# Interface mutations in a minibinder designed against HypA

The target was HypA from Desulfuribacillus, a hydrogenase maturation factor.

Target sequence: MHELSVMSGIIDVVSNSARENGIEKVKKVRLIVGQMSNALPDALQMGFEMLKETGPFTEDAVLEIEFIKTTVKCLDCEYEYHPEEGYIFTCPTCKSIRTEVIDGEQLYVDYYEGDESHDS

Starting sequence of the 90-residue minibinder: MLSKQEKKFLGFFEQLLRKNGFSDEAIAELVQEMREAFFVKEEELEERYREIAEKVMRLFPSNDPKEREYLERELEAYGDIFYYLYKKRQ

Here is the predicted structure of the unmutated complex.
Amino acid sequence: MHELSVMSGIIDVVSNSARENGIEKVKKVRLIVGQMSNALPDALQMGFEMLKETGPFTEDAVLEIEFIKTTVKCLDCEYEYHPEEGYIFTCPTCKSIRTEVIDGEQLYVDYYEGDESHDS
Amino acid sequence: MLSKQEKKFLGFFEQLLRKNGFSDEAIAELVQEMREAFFVKEEELEERYREIAEKVMRLFPSNDPKEREYLERELEAYGDIFYYLYKKRQ
């Protein structure tokens, strides 16, 4: 459900943008996917292959994913770290639970590439 | 007869098992069971997938709790895609 819903939304964004920019066929989509999005890269790849036919994609269109690890900052000692698991972040240095996620929440299309118009 | 998308799904499923260290024999058995699941009755669909996923976890060679939890998350996502493909057959 999650990865299919995410991919459906991504395809809608790309489709709308391609239409607005006169791009008829998309051959590459590049995503930035944060660890906190809870979207699994392999499942996103599979979802793209299953839903590709619903969008403006060539048969050989590819999905490229850049995965971003979660980075948390302790608000008490300012230590920055990559938590191993969960959503409860205890600072490994001072044991504070006053923490802030400063990276790893992304989920967006970085760019896409398409073929030029027919008169090219 | 399986569609092109269903064959691709089985390929993804096979690669999931292979990267997680399953034996060739276990992979062949599990992939065949997954293939057959596309043909069960709709009312048996969720139970059939659950049985396959439980078998995957039973045959998974790793005892690392983190690796086991990650595989369970992957199987949940694969299940969602399997249900999507099954509904398209109808």

The site on HypA comprised a hydrophobic patch, including L4, L40, M46, M50 and L51, and acidic residues such as D42, E49, E53, E84 and E85. The binder met it with helices 1 and 4. All structures and binding outcomes described here were computed rather than measured.

Each trial mutated the baseline, meaning the best design so far, and was compared with it. Mutations were carried forward only where stated. Mutated residues always belong to the binder, and their contact partners to the target.

## Trial 1: E74D

E74D shortened a helix 4 glutamate that rested against target L40, near the like-charged D42. On the matter of E74D, predicted binding suffered. D74 remained near D42, but both it and binder Y70 lost contact with L40, probably giving up packing without relieving the repulsion.

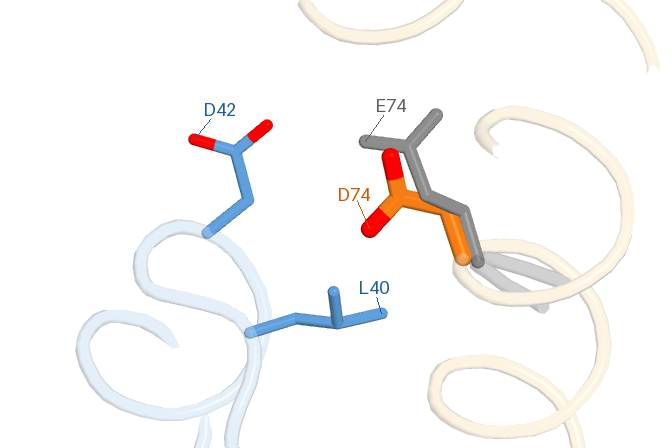
E74D beside target L40 and D42, with the old side chain gray, the new one orange and target residues blue. Only one of the repeated predictions is pictured each time, with dashes for its possible hydrogen bonds; the description keeps to bonds found in a majority of the models.

## Trial 2: R73Y and Y84Q

On helix 4, R73Y replaced an arginine touching L40, and Y84Q a tyrosine touching L4 and L51. Modelled binding showed a large loss relative to the baseline. The binder could not be placed reliably, so its contacts were unknown. Removing a ring from the hydrophobic patch was a plausible cause, though neither mutation was isolated.

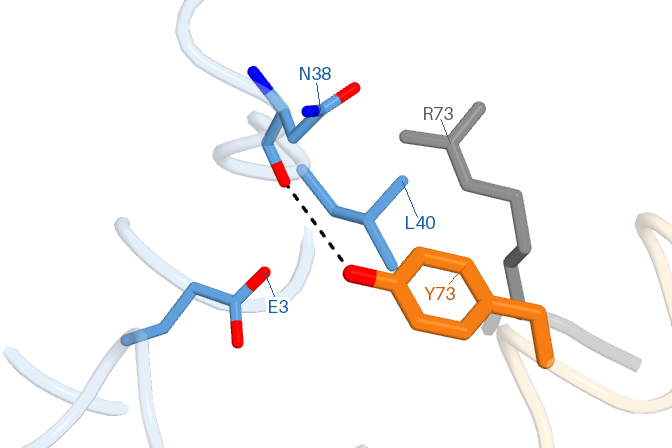
R73Y with target E3, N38 and L40.

## Trial 3: R73P and I81V

R73P changed the same L40 partner, while I81V trimmed a helix 4 isoleucine lying against L4 and M46. For predicted binding, the pair was detrimental. V81 kept those partners and added M50, but P73 only grazed L40, which binder Y70 also lost. Proline may have distorted the helix, although valine could have shared the blame.

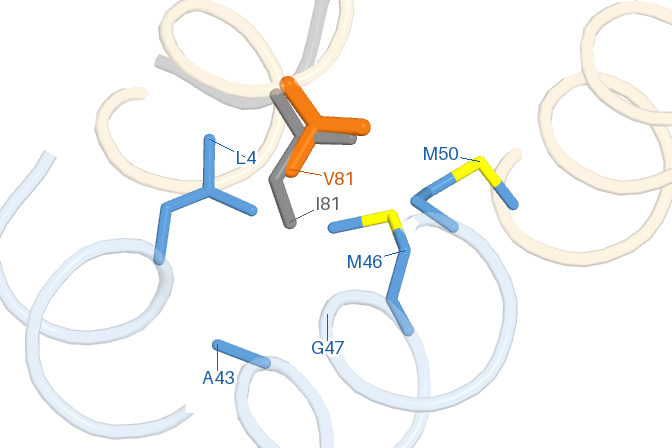
I81V with target L4, M46 and M50.

## Trial 4: F9V and I81L

F9V removed a helix 1 ring from M46, and I81L reshaped the side chain meeting L4 and M46. The computed outcome was a loss of binding. V9 met M50 instead, while L81 added M1 and M50. Elsewhere, binder K8 gained packing with E49, but Q5 lost its packing with M50, E74 left L40, and D80 lost a hydrogen bond to the M1 backbone. The new contacts apparently did not make up for the old.

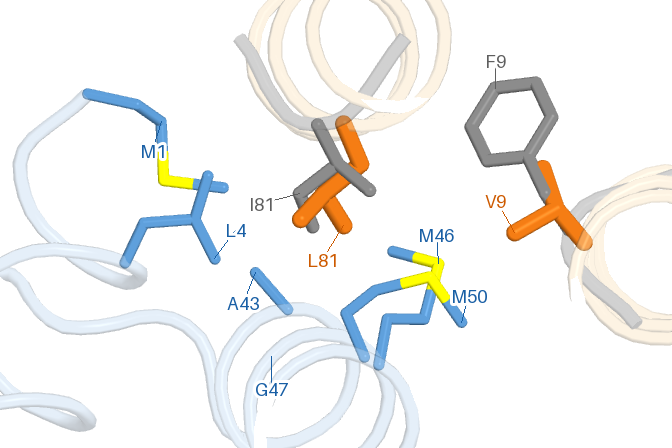
I81L and F9V with target M1, L4, M46 and M50.

## Trial 5: F12W

F12W enlarged a helix 1 ring that lay across Q45, M46 and E49. Against the baseline, predicted binding was a tie. W12 exchanged Q45 for M50, and binder F9 lost M46, suggesting that the larger ring merely redistributed the packing.

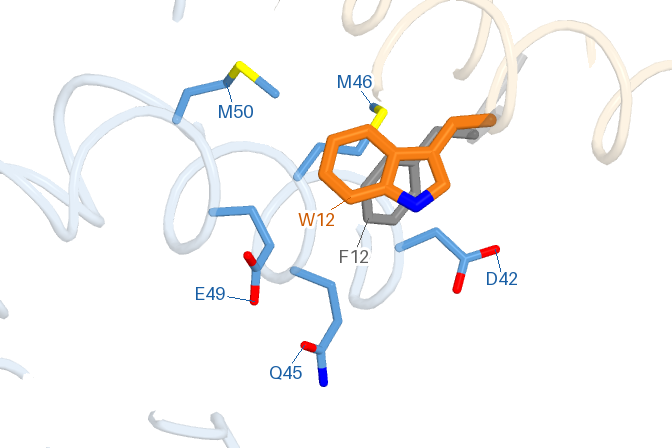
F12W with target Q45, M46, E49 and M50.

## Trial 6: E74I

E74I made the acidic residue beside L40 and D42 hydrophobic. Modelled binding was essentially unaffected. I74 touched both, while binder Q5 and Y70 gained hydrogen bonds to E53 and D42 and lost packing with M50 and L40, respectively. Those losses may have offset the relief of repulsion.

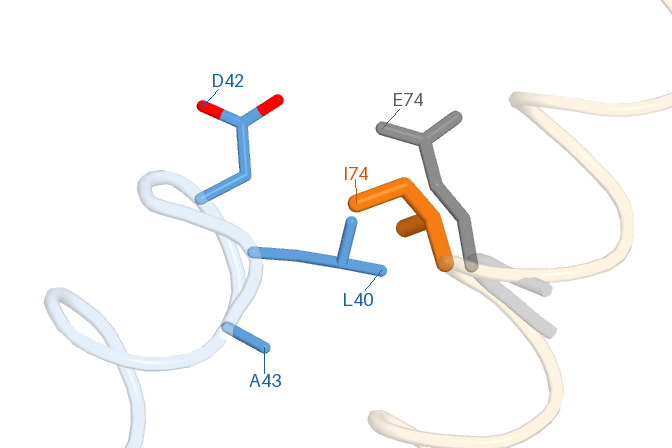
E74I with target L40, D42 and A43.

## Trial 7: E74H

E74H put histidine in place of the same glutamate beside L40 and D42. When binding was computed, the result was a gain over the baseline. H74 kept the L40 contact without a negative charge near D42. Unlike isoleucine, it seemed to remove the repulsion while sparing the surrounding packing. E74H was carried forward.

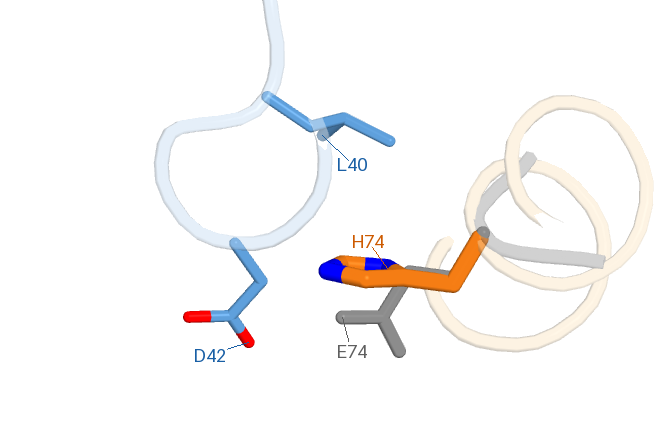
E74H with target L40 and D42.

## Trial 8: Y70I and R73Y

Y70I and R73Y altered helix 4 residues that both leaned on L40. The combination was detrimental to predicted binding. Y73 retained L40 and hydrogen-bonded to the N38 backbone, but I70 had no stable partner. Target D42 gained hydrogen bonds from binder H74 and Y78 while losing its salt bridge to K19. The lost packing and ion pair perhaps outweighed the new bonds.

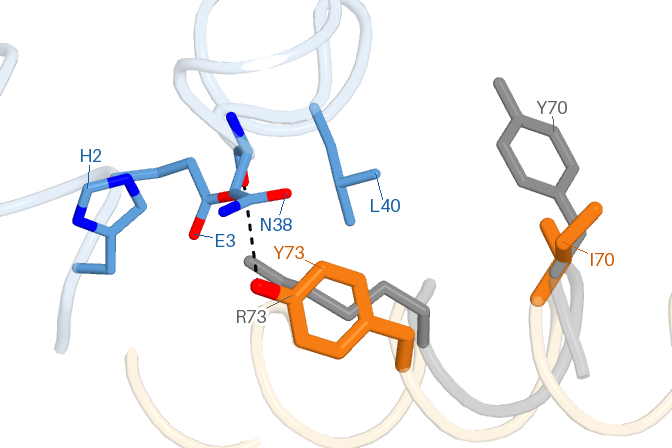
R73Y and Y70I with target N38 and L40.

## Trial 9: I81K and K88P

I81K placed a charge where isoleucine met L4 and M46, and K88P replaced a helix 4 lysine paired with E53. The outcome was a large loss of predicted binding. No dependable bound arrangement emerged. A buried charge, a lost salt bridge or a helix disrupted by proline could each have contributed.

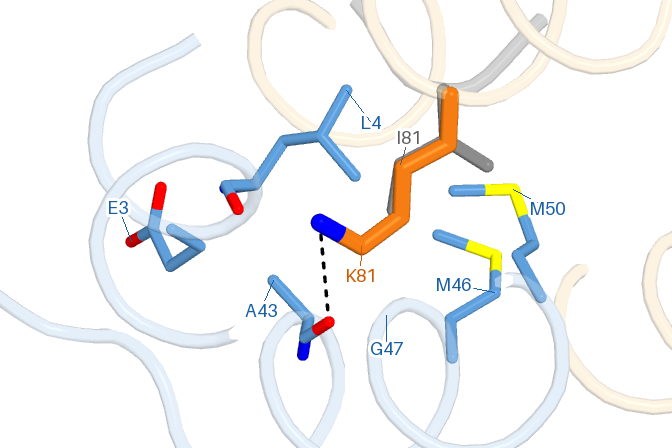
I81K with target L4, M46 and M50.

## Trial 10: Q5K and Y84W

Q5K changed a helix 1 glutamine that touched M50 and hydrogen-bonded to its backbone, while Y84W enlarged the ring on L4 and L51. In modelled binding, the advantage went to the variant. Both residues kept their contacts, with K5 adding a salt bridge to E53 and W84 reaching M50. Binder R73 also paired with E85, and Y78 met A43. Complementary charge and broader hydrophobic coverage may both have helped, but their shares were not separated. Both mutations joined E74H in the baseline.

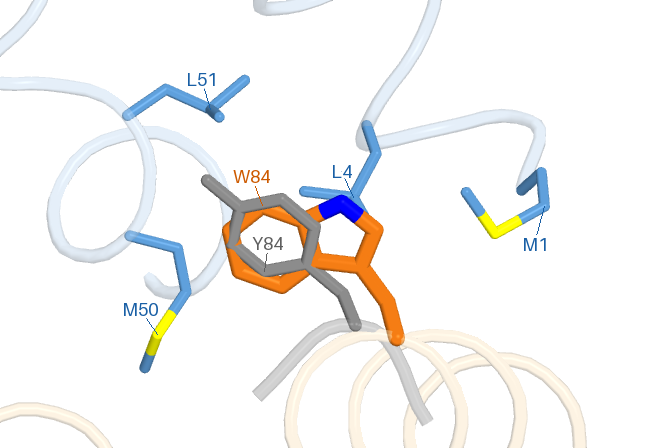
Y84W with target L4, M50 and L51.

## Trial 11: W84V

W84V substituted a small, branched side chain for the ring spanning L4, M50 and L51. Predicted binding suffered severely. V84 only brushed M1 and L4, and binder Y78 lost A43. This position appeared to need reach as well as hydrophobicity.

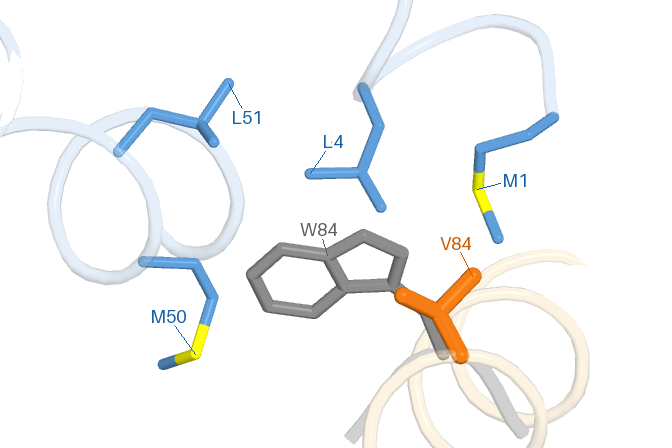
W84V with target M1, L4, M50 and L51.

## Trial 12: H74F

H74F exchanged the histidine on L40 for a larger, nonpolar ring. The computed result was a loss of binding relative to the baseline. F74 lay against D42 and M46 instead. Among other shifts, binder F9 moved from M46 to M50, R73 lost E85 and Y78 lost A43. Phenylalanine probably fitted less well than histidine beside the charged D42.

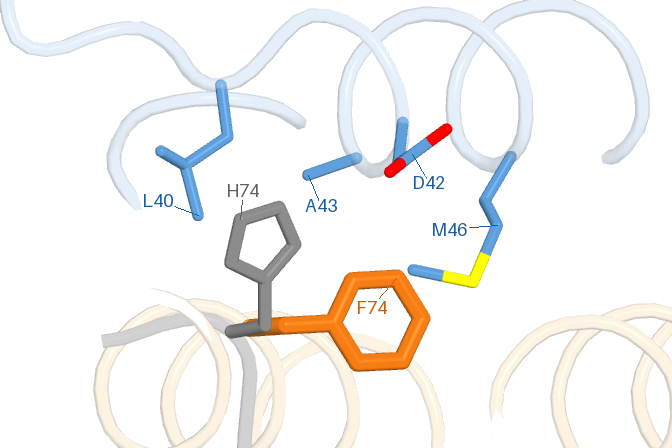
H74F with target L40, D42 and M46.

## Trial 13: F12L and L85F

F12L removed the ring over Q45, M46 and E49, and L85F enlarged a helix 4 leucine touching M50. For predicted binding, the pair was strongly detrimental. L12 held only M46, while F85 stayed on M50. Binder Y70 lost L40, R73 lost E85 and Y78 lost A43, suggesting that the combination disturbed the seating of helix 4.

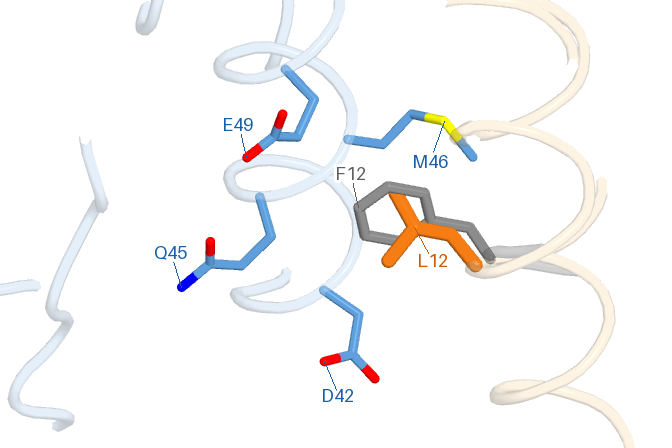
F12L with target Q45, M46 and E49.

## Trial 14: E69A

E69A removed a helix 4 carboxylate near the like-charged E85. The outcome was no real change in modelled binding. A69 made no lasting contact, and the original repulsion had presumably been weak.

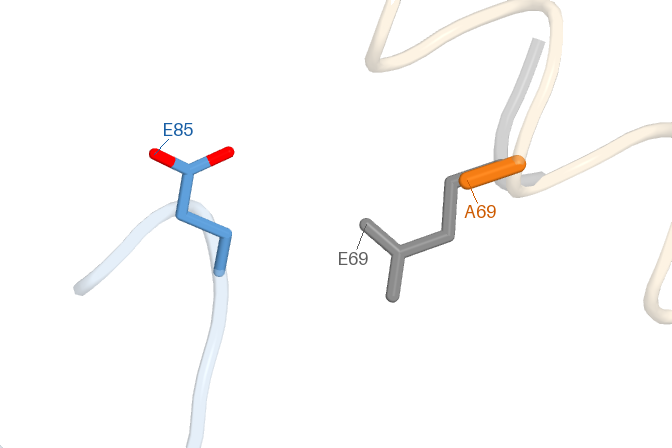
E69A with target E85.

## Trial 15: F12L

F12L, now alone, again replaced the ring contacting Q45, M46 and E49. The predicted advantage lay with the baseline. L12 kept M46 and E49 but lost Q45, and binder R73 no longer paired with E85. Since tryptophan had been tolerated, a broad aromatic face seemed to matter. The loss was milder than in trial 13, implying that L85F had added to the damage there.

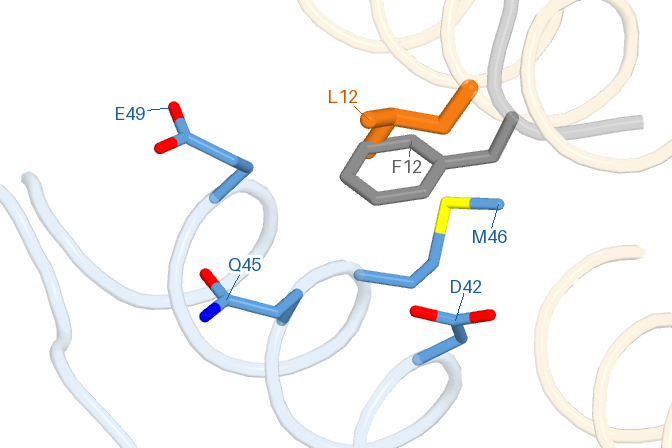
F12L with target D42, Q45, M46 and E49.

## Trial 16: H74N and I81T

H74N replaced the histidine on L40, and I81T introduced a hydroxyl where isoleucine met L4 and M46. Computed binding suffered. N74 only skimmed L40, D42 and A43, and T81 retained M46 alone. Both smaller, polar residues gave up hydrophobic contact, so either could have been responsible.

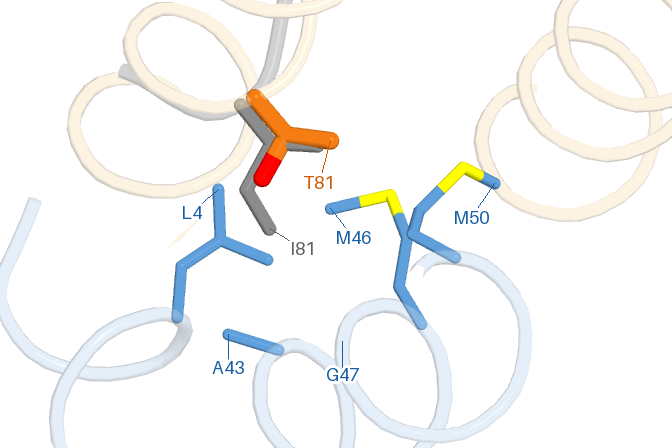
I81T with target L4, A43 and M46.

## Trial 17: K5E and Y78F

K5E reversed the charge of the lysine engaging M50 and E53, while Y78F removed the hydroxyl from a helix 4 ring touching D42, A43 and M46. Predicted binding fell relative to the baseline. E5 still touched M50 but lost the backbone hydrogen bond and faced E53 with a like charge. F78 kept only M46, although binder I81 gained M50. Repulsion and reduced packing were both plausible causes.

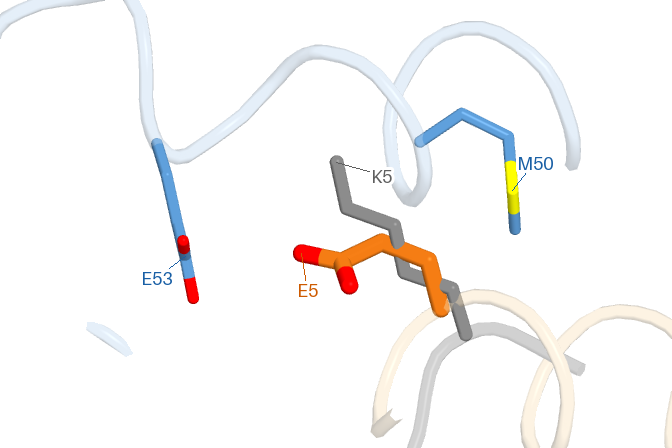
K5E with target M50 and E53.

## Trial 18: K66Y

K66Y replaced a helix 4 lysine that formed a salt bridge with target E84. For modelled binding, it was neutral. Y66 rested against E85, which lost its salt bridge to binder R73. Either the new packing compensated or these ion pairs contributed little.

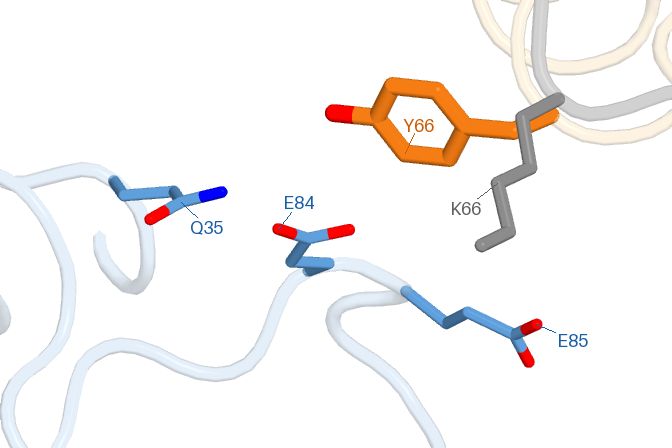
K66Y with target Q35, E84 and E85.

## Trial 19: D80Q

D80Q neutralized a helix 4 aspartate that had contacted M1 in the starting design but had no consistent partner in the baseline. The comparison of predicted binding gave a tie. Q80 made only glancing contact with M1, probably too little to matter.

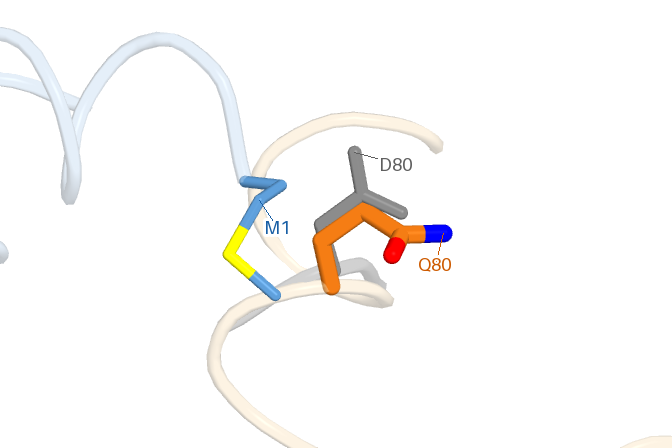
D80Q with target M1.

## The design carrying Q5K, E74H and Y84W

The best design overall arose in trial 10. It was predicted to bind far better than the starting design, and its interface was modelled with confidence.

Final sequence: MLSKKEKKFLGFFEQLLRKNGFSDEAIAELVQEMREAFFVKEEELEERYREIAEKVMRLFPSNDPKEREYLERHLEAYGDIFYWLYKKRQ

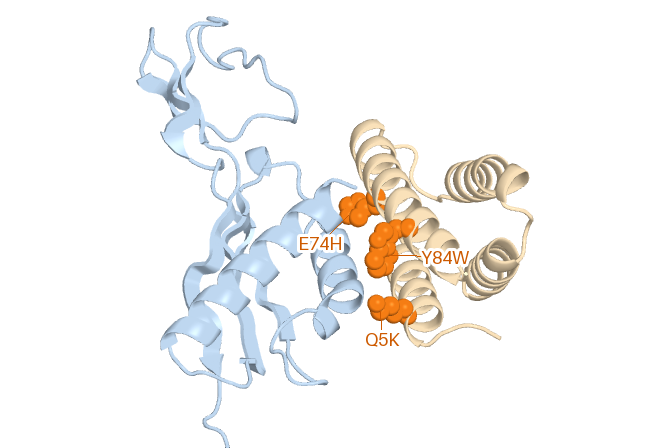
The final complex, with the target pale blue, the binder pale orange and the side chains from Q5K, E74H and Y84W as orange spheres.

## What the predictions favored against HypA

The predictions favored broad hydrophobic coverage of target L4, M46, M50 and L51. On the binder, this meant a large aromatic residue at 84, tryptophan in the best design, and phenylalanine or tryptophan at 12. Binder F9, Y78, I81 and L85 completed that surface, while Y70 and R73 covered target L40. Every variant altering these six scored below its baseline, though each carried a pair of mutations.

At the acidic border, the models preferred histidine at binder position 74, where it touched L40 without repelling D42. Lysine at 5 suited target E53, although it was never tested alone, and binder K8 and K19 paired with E49 and D42. Positions 66, 69 and 80 tolerated the substitutions tried.

The clearest changes to avoid were smaller aliphatic residues at 12 or 84, and an acid or phenylalanine at 74. Less directly, the paired mutations argued against a negative charge at 5, polar or charged residues at 81, extra bulk at 85 and proline in helix 4.